A glutamate on a β-strand near the C-terminus of HypA, a bacterial hydrogenase maturation factor, stands out at this site as a charge set between two isoleucines. The starting design, a 72-residue minibinder, pairs its third strand with that strand and lays its first against a neighbouring helix. All structures and effects described here are computed, by predicting each complex and assessing its interface, rather than measured.

Target: MHELGVVIEVVKTVEKVAVEQQLTKIDTVILQIGELSSMIPRYVEQCYPAAVDGTILEGTNLKIEVLPGNALCKECNKVFNLIQNNSKCPHCGSNDFEIISGREFFIKEIVAY

Starting design: QPPPIRYEPHIMLMRIPFSGDRPQLMVILRESEGDRIRLRFQRFEVPEDEVPEVRRALVEAMEEYLRELERQ

A model of the two together, with the target as the first chain:
Amino acid sequence: MHELGVVIEVVKTVEKVAVEQQLTKIDTVILQIGELSSMIPRYVEQCYPAAVDGTILEGTNLKIEVLPGNALCKECNKVFNLIQNNSKCPHCGSNDFEIISGREFFIKEIVAY
Amino acid sequence: QPPPIRYEPHIMLMRIPFSGDRPQLMVILRESEGDRIRLRFQRFEVPEDEVPEVRRALVEAMEEYLRELERQ
Repeated sequence: MHELGVVIEVVKTVEKVAVEQQLTKIDTVILQIGELSSMIPRYVEQCYPAAVDGTILEGTNLKIEVLPGNALCKECNKVFNLIQNNSKCPHCGSNDFEIISGREFFIKEIVAY
Repeated sequence: QPPPIRYEPHIMLMRIPFSGDRPQLMVILRESEGDRIRLRFQRFEVPEDEVPEVRRALVEAMEEYLRELERQ
């Protein structure tokens, strides 16, 4: 599964950080996922227990923040949310746009003790 | 009563798997409040041939920042 492999890479990254930062107990990992990302938050959440089993992240909390998918209209140069407007600029009606955000996937924050 | 918040910046060179497998610099800001540690992440996409120069510049800036703190 696409999401499981990605979550495994997140676990490896957090383990490396935990060693370098001398963390002993990780409480929460916070991810940011863009709403236009191929990474579906519900699937990431479903993969997380299996990906963290037997690792320093076992039993930790996963939080996901979904980031907006915004586009720049090429006709009027105004920014609009792609999903909320069904891929059509609300200012001029053009469907000629460039996606400028919403494909993010990264670690935002780790909370430890 | 509130514990003081301490800030410690760190630089890691990490491959970020969702950015086309290019090496990227990641700056980690460590905030300590009592026994709680919060690591906040910032990444920089850097062309592969520029990574050593950008890393060196970031290290130098952080070292100067730490020296300034020691003078207080």

Each round adds binder mutations to the reference, the best design so far, and is compared with it.

Round 1, R38E+R43A, is predicted to impair binding. In the reference, R38 on the binder's third strand forms a salt bridge with that glutamate, the target's E109, while R43 rests on the target's F106. The variant cannot be placed reliably. Charge repulsion is a plausible cause, though the mutations are not separated.

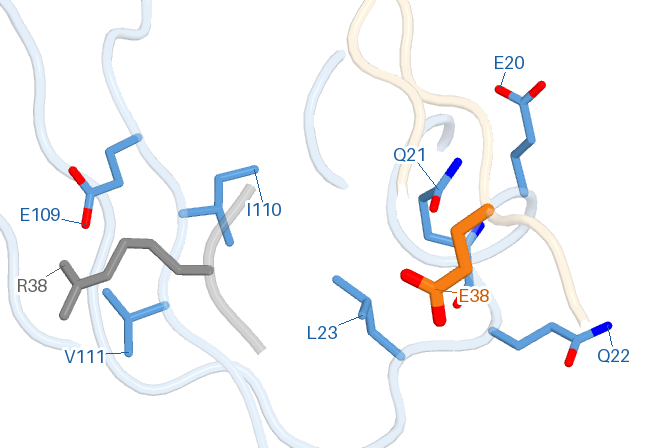
R38E overlaid on the reference pose near target E109, I110 and V111, with the old side chain gray, the new one orange and target residues blue. In every panel, a dashed line is a polar contact in that particular model; the text goes by what most predictions agree on, which may be fewer bonds.

In round 2, H10A+F18L leaves predicted binding about the same. Alanine on the first strand nearly gives up the histidine's contact with target Q21, while the loop leucine keeps target V6 and adds target M39 and F105. Loss and gain may cancel, and the reference stays.

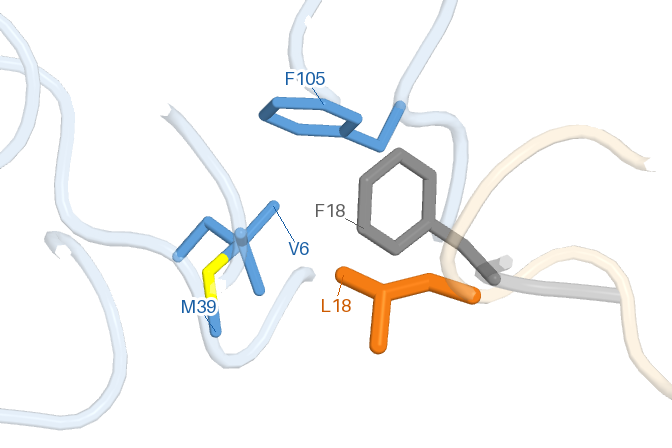
F18L beside target V6, M39 and F105.

M12R+R30M+F41Y, in round 3, is predicted to impair binding severely. No dependable pose emerges. Binder M12 had covered target K16, V17 and E20, R30 had hydrogen-bonded to the backbone of target Q21, and F41 had sat between target V17 and the paired strand. Adding polarity to packed positions or removing the hydrogen bond could each contribute.

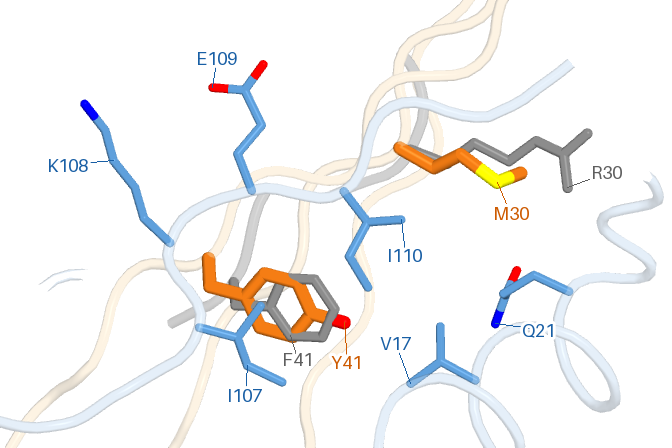
F41Y and R30M with target V17, Q21 and I107 to I110.

Round 4 brings F41L+E70R, which is predicted to improve binding and becomes the reference. Leucine no longer reaches target V17 but keeps the packing along I107 to I110 and the backbone hydrogen bond to K108. Binder L39 also gains target I110. Position 70, on the binder's helix, has no steady contact either way, so a better fit of the smaller side chain at 41 is the likelier explanation.

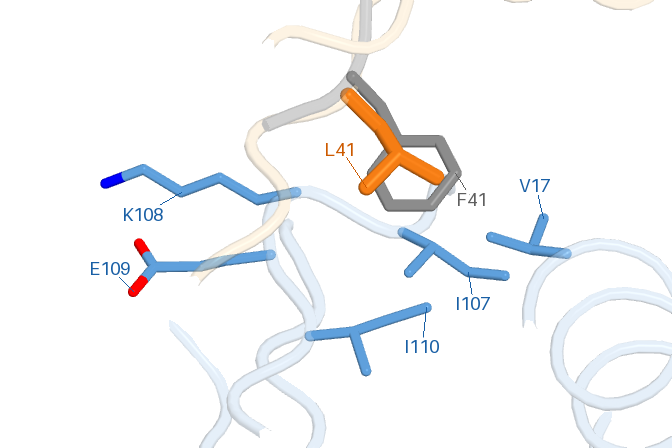
F41L among target V17 and I107 to I110.

A large predicted impairment follows I37V+L39K in round 5. Both original residues make backbone hydrogen bonds to the target strand, with I37 packing on target L23 and A112, and L39 on Q21 and I110. The variant has no credible placement, perhaps because lysine brings a charge into this largely nonpolar seam.

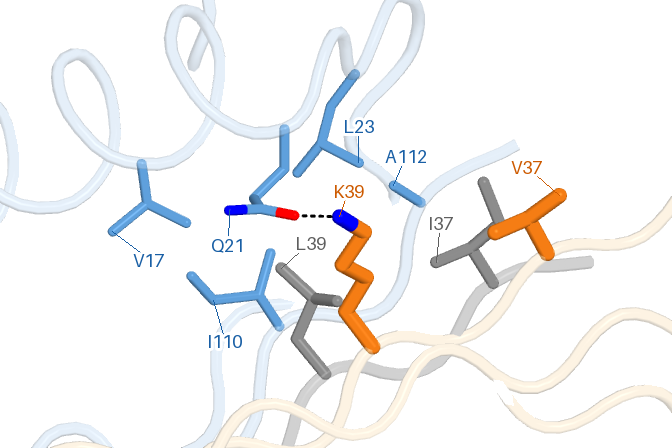
L39K and I37V with target Q21, L23, I110 and A112.

Round 6, H10L+R36T, is also predicted to impair binding. Leucine only grazes the target's Q21, where histidine had packed, and the short threonine loses arginine's hold on the target's terminal Y113. Thinner coverage at this end of the site may be responsible.

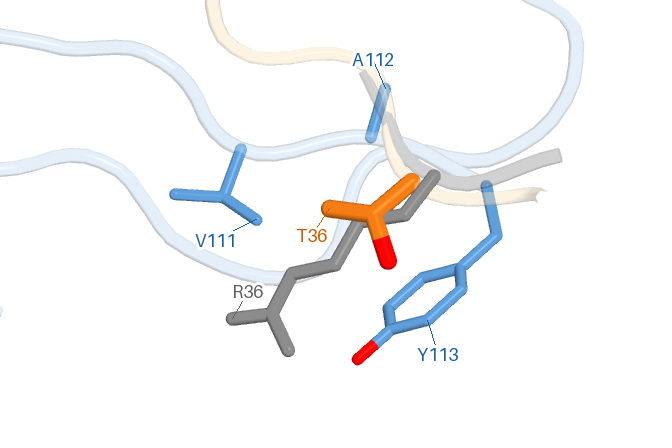
R36T near target V111, A112 and Y113.

With M12H+I37M in round 7, the prediction is again impaired binding. Histidine gains a hydrogen bond to target E20 but leaves V17, while methionine at 37 keeps isoleucine's contacts. Binder M14 and F18 also lose target K16 and E9, respectively. The new hydrogen bond apparently cannot repay the lost packing.

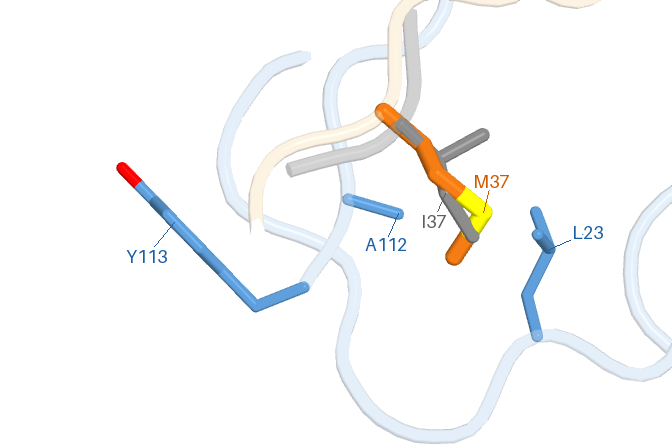
I37M beside target L23, A112 and Y113.

Round 8 tests M12N+L41R, and predicted binding is heavily impaired. Methionine had covered target V17 and leucine had lain against target I107 and I110, but the variant finds no convincing pose. Asparagine and arginine are probably too polar for these surfaces.

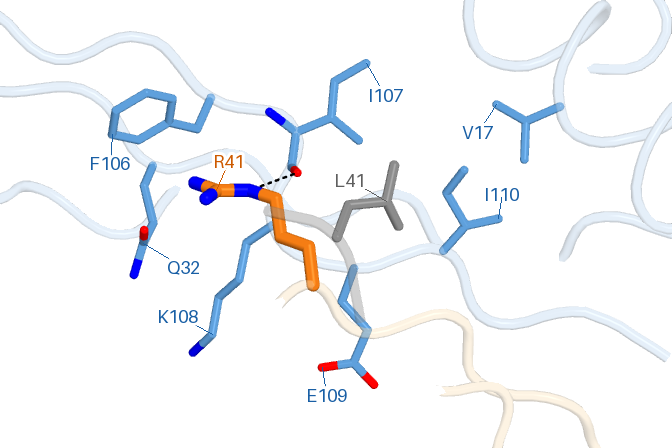
L41R among target V17, Q32 and F106 to I110.

P17S+L41W is predicted to impair binding in round 9. The loop serine drops proline's contact with target E9. Tryptophan keeps the strand pairing, but binder M12 shifts from target V17 and E20 to Q21, and H10 loses Q21. The bulky ring may be displacing the first strand.

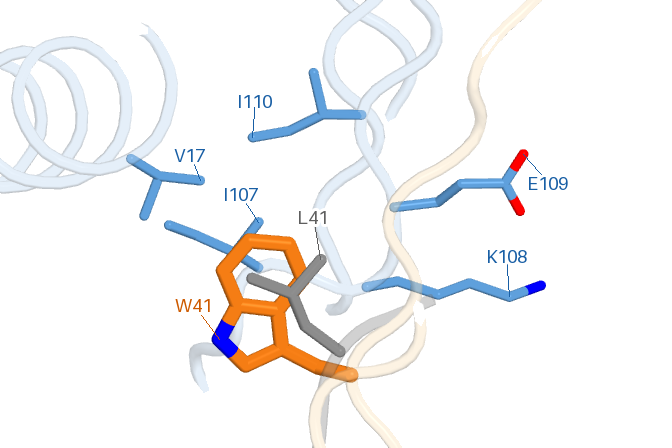
L41W with target V17 and I107 to I110.

In round 10, D35E+R43S is predicted to improve binding, and both mutations are kept. Loop position 35 only brushes target A112 and Y113 before and after. Serine gives up arginine's packing on target F106 and its hydrogen bond to the backbone of F105. The contacts do not explain the gain, but R43 appears dispensable, which points toward R38E as the problem in round 1.

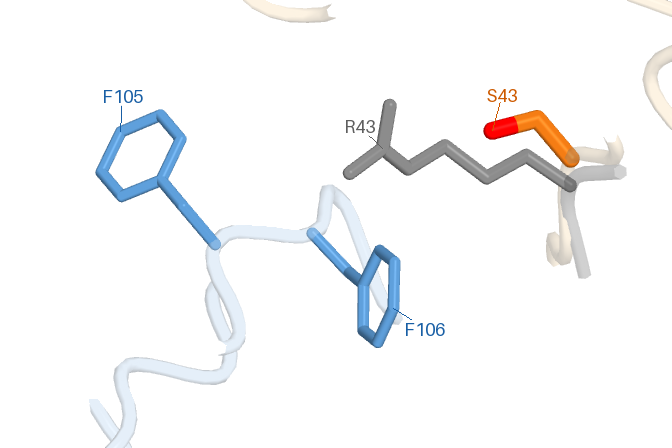
R43S near target F105 and F106.

Round 11, I28S+I37L, is predicted to impair binding sharply. Serine on the second strand all but loses isoleucine's contact with target Q21, whereas leucine at 37 retains target L23 and the backbone bond to A112. Lost packing at 28, possibly within the binder too, is a reasonable suspect, though it is not isolated.

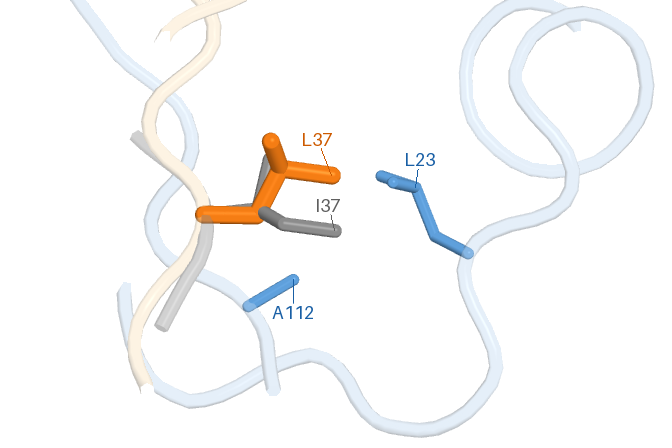
I37L beside target L23 and A112.

Predicted binding improves with M14L+P17G in round 12, giving a new reference. On the first strand, leucine keeps target K16 but lets go of T13. Glycine loses proline's contact with target E9, and binder F18 loses target V10 and F105. These losses do not account for the result, although glycine may let the loop relax.

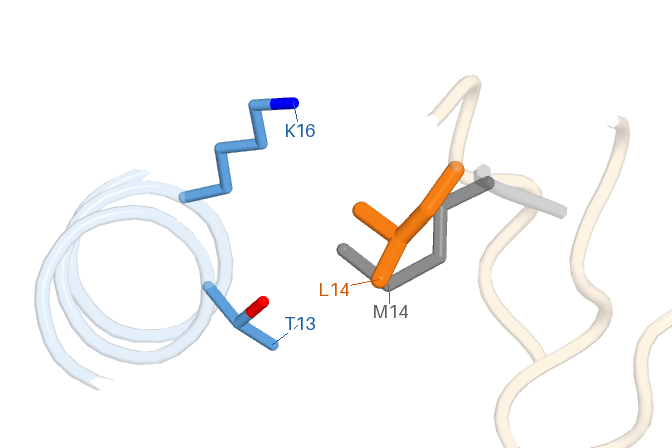
M14L next to target T13 and K16.

Round 13 adds I16T+E33Q, which is predicted to improve binding and is carried forward. Threonine comes within grazing distance of target E9, T13 and K16, where isoleucine had no steady contact. The backbone of binder G17 now hydrogen-bonds to target E9, and F18 regains target V10 and F105. Position 33 stays off the interface, so a better-seated loop is the likely source.

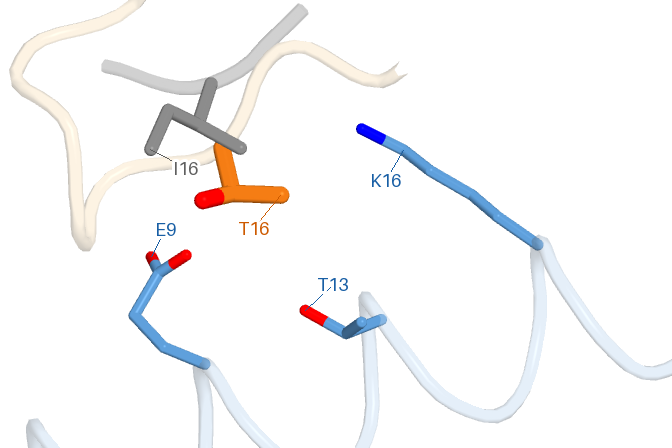
I16T facing target E9, T13 and K16.

For M12Q+I37V, round 14 predicts impaired binding. Glutamine holds only target E20, where methionine also covered K16 and V17. Valine keeps the backbone bond to target A112 but no longer packs against it, and binder M26 loses target V17. Uncovering that valine again looks costly.

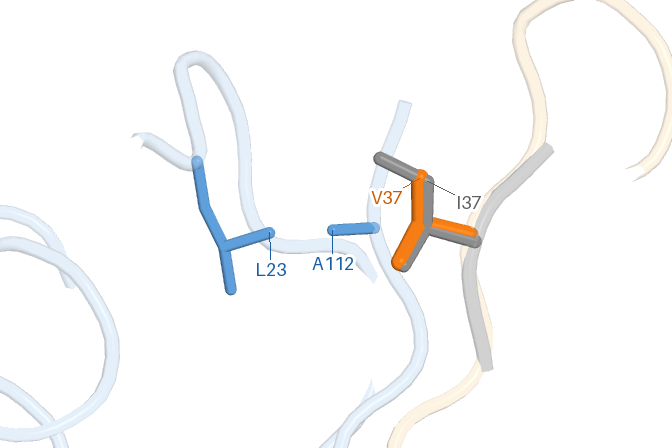
I37V with target L23 and A112.

I11V+F18L+Q24M is predicted to improve binding in round 15 and becomes the reference. Leucine trades target V6 and F105 for T13 while keeping E9 and V10, and binder T16 now hydrogen-bonds to T13 and packs on T13 and K16. Positions 11 and 24 make no steady contact. F18L brought no net gain alongside H10A in round 2, so any benefit may depend on the remodelled loop.

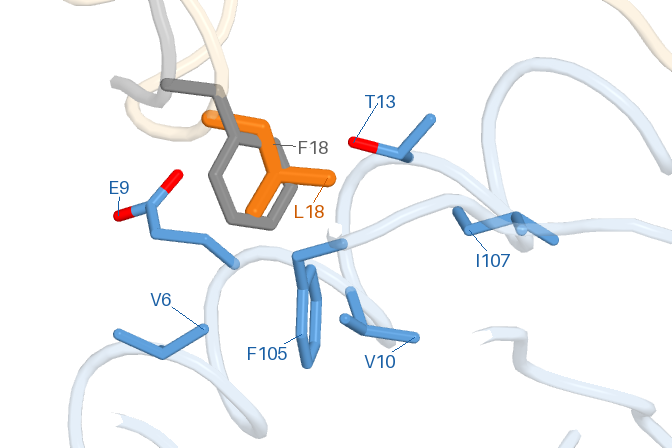
F18L among target V6, E9, V10, T13, F105 and I107.

Round 16, M26E+R38E, is predicted to impair binding greatly, and the variant cannot be positioned with confidence. Binder M26 had packed on target V17, and R38 had lain over target V111 while bridging to E109. One new carboxylate would face a nonpolar surface and the other a like charge, so either could be at fault.

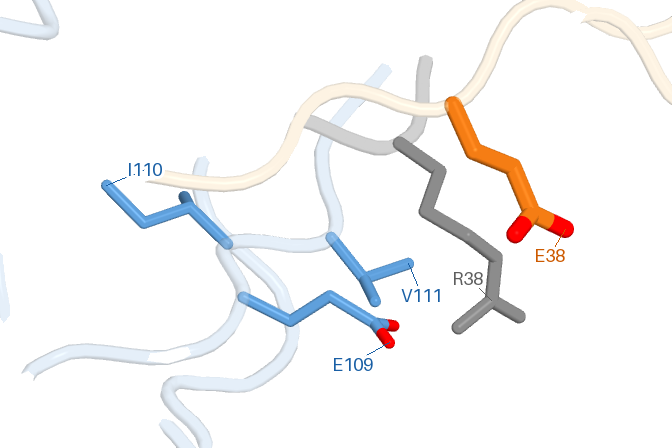
R38E overlaid on the reference pose beside target E109, I110 and V111.

The best design is that of round 15, which accumulates F41L+E70R, D35E+R43S, M14L+P17G, I16T+E33Q and I11V+F18L+Q24M. It is predicted to bind far better than the start, with a confidently modelled interface.

Final design: QPPPIRYEPHVMLLRTGLSGDRPMLMVILRESQGERIRLRLQSFEVPEDEVPEVRRALVEAMEEYLRELRRQ

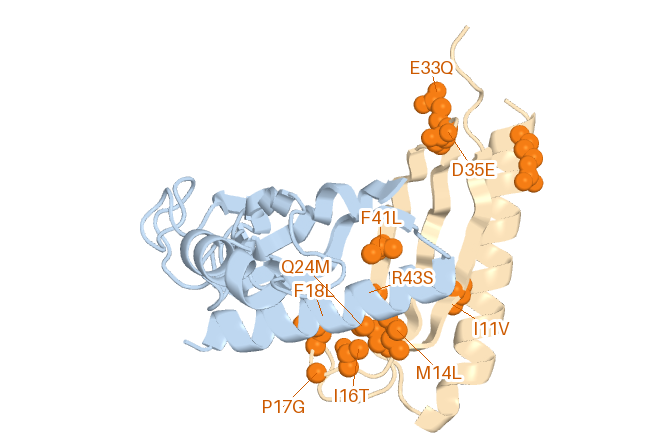
The final complex, with the target pale blue, the binder pale orange and side chains that differ from the start as orange spheres.

The predictions favor a binder whose positions 37, 39 and 41 pair by backbone with target A112, I110 and K108 and carry aliphatic side chains: isoleucine, leucine and leucine. They favor arginine at 38 opposite target E109, methionines at 12 and 26 over target V17, and H10, I28 and R30 around target Q21. Along the target helix from E9 to K16, the preferred arrangement is leucine at 14 followed by a loop with threonine at 16, glycine at 17 and leucine at 18.

They disfavor an acid at 38, polar or charged replacements at 12, 26, 28 and 39, and tyrosine, tryptophan or arginine at 41. Since every mutation came with others, these preferences are inferences, best supported where a pattern recurs, as at positions 12 and 38.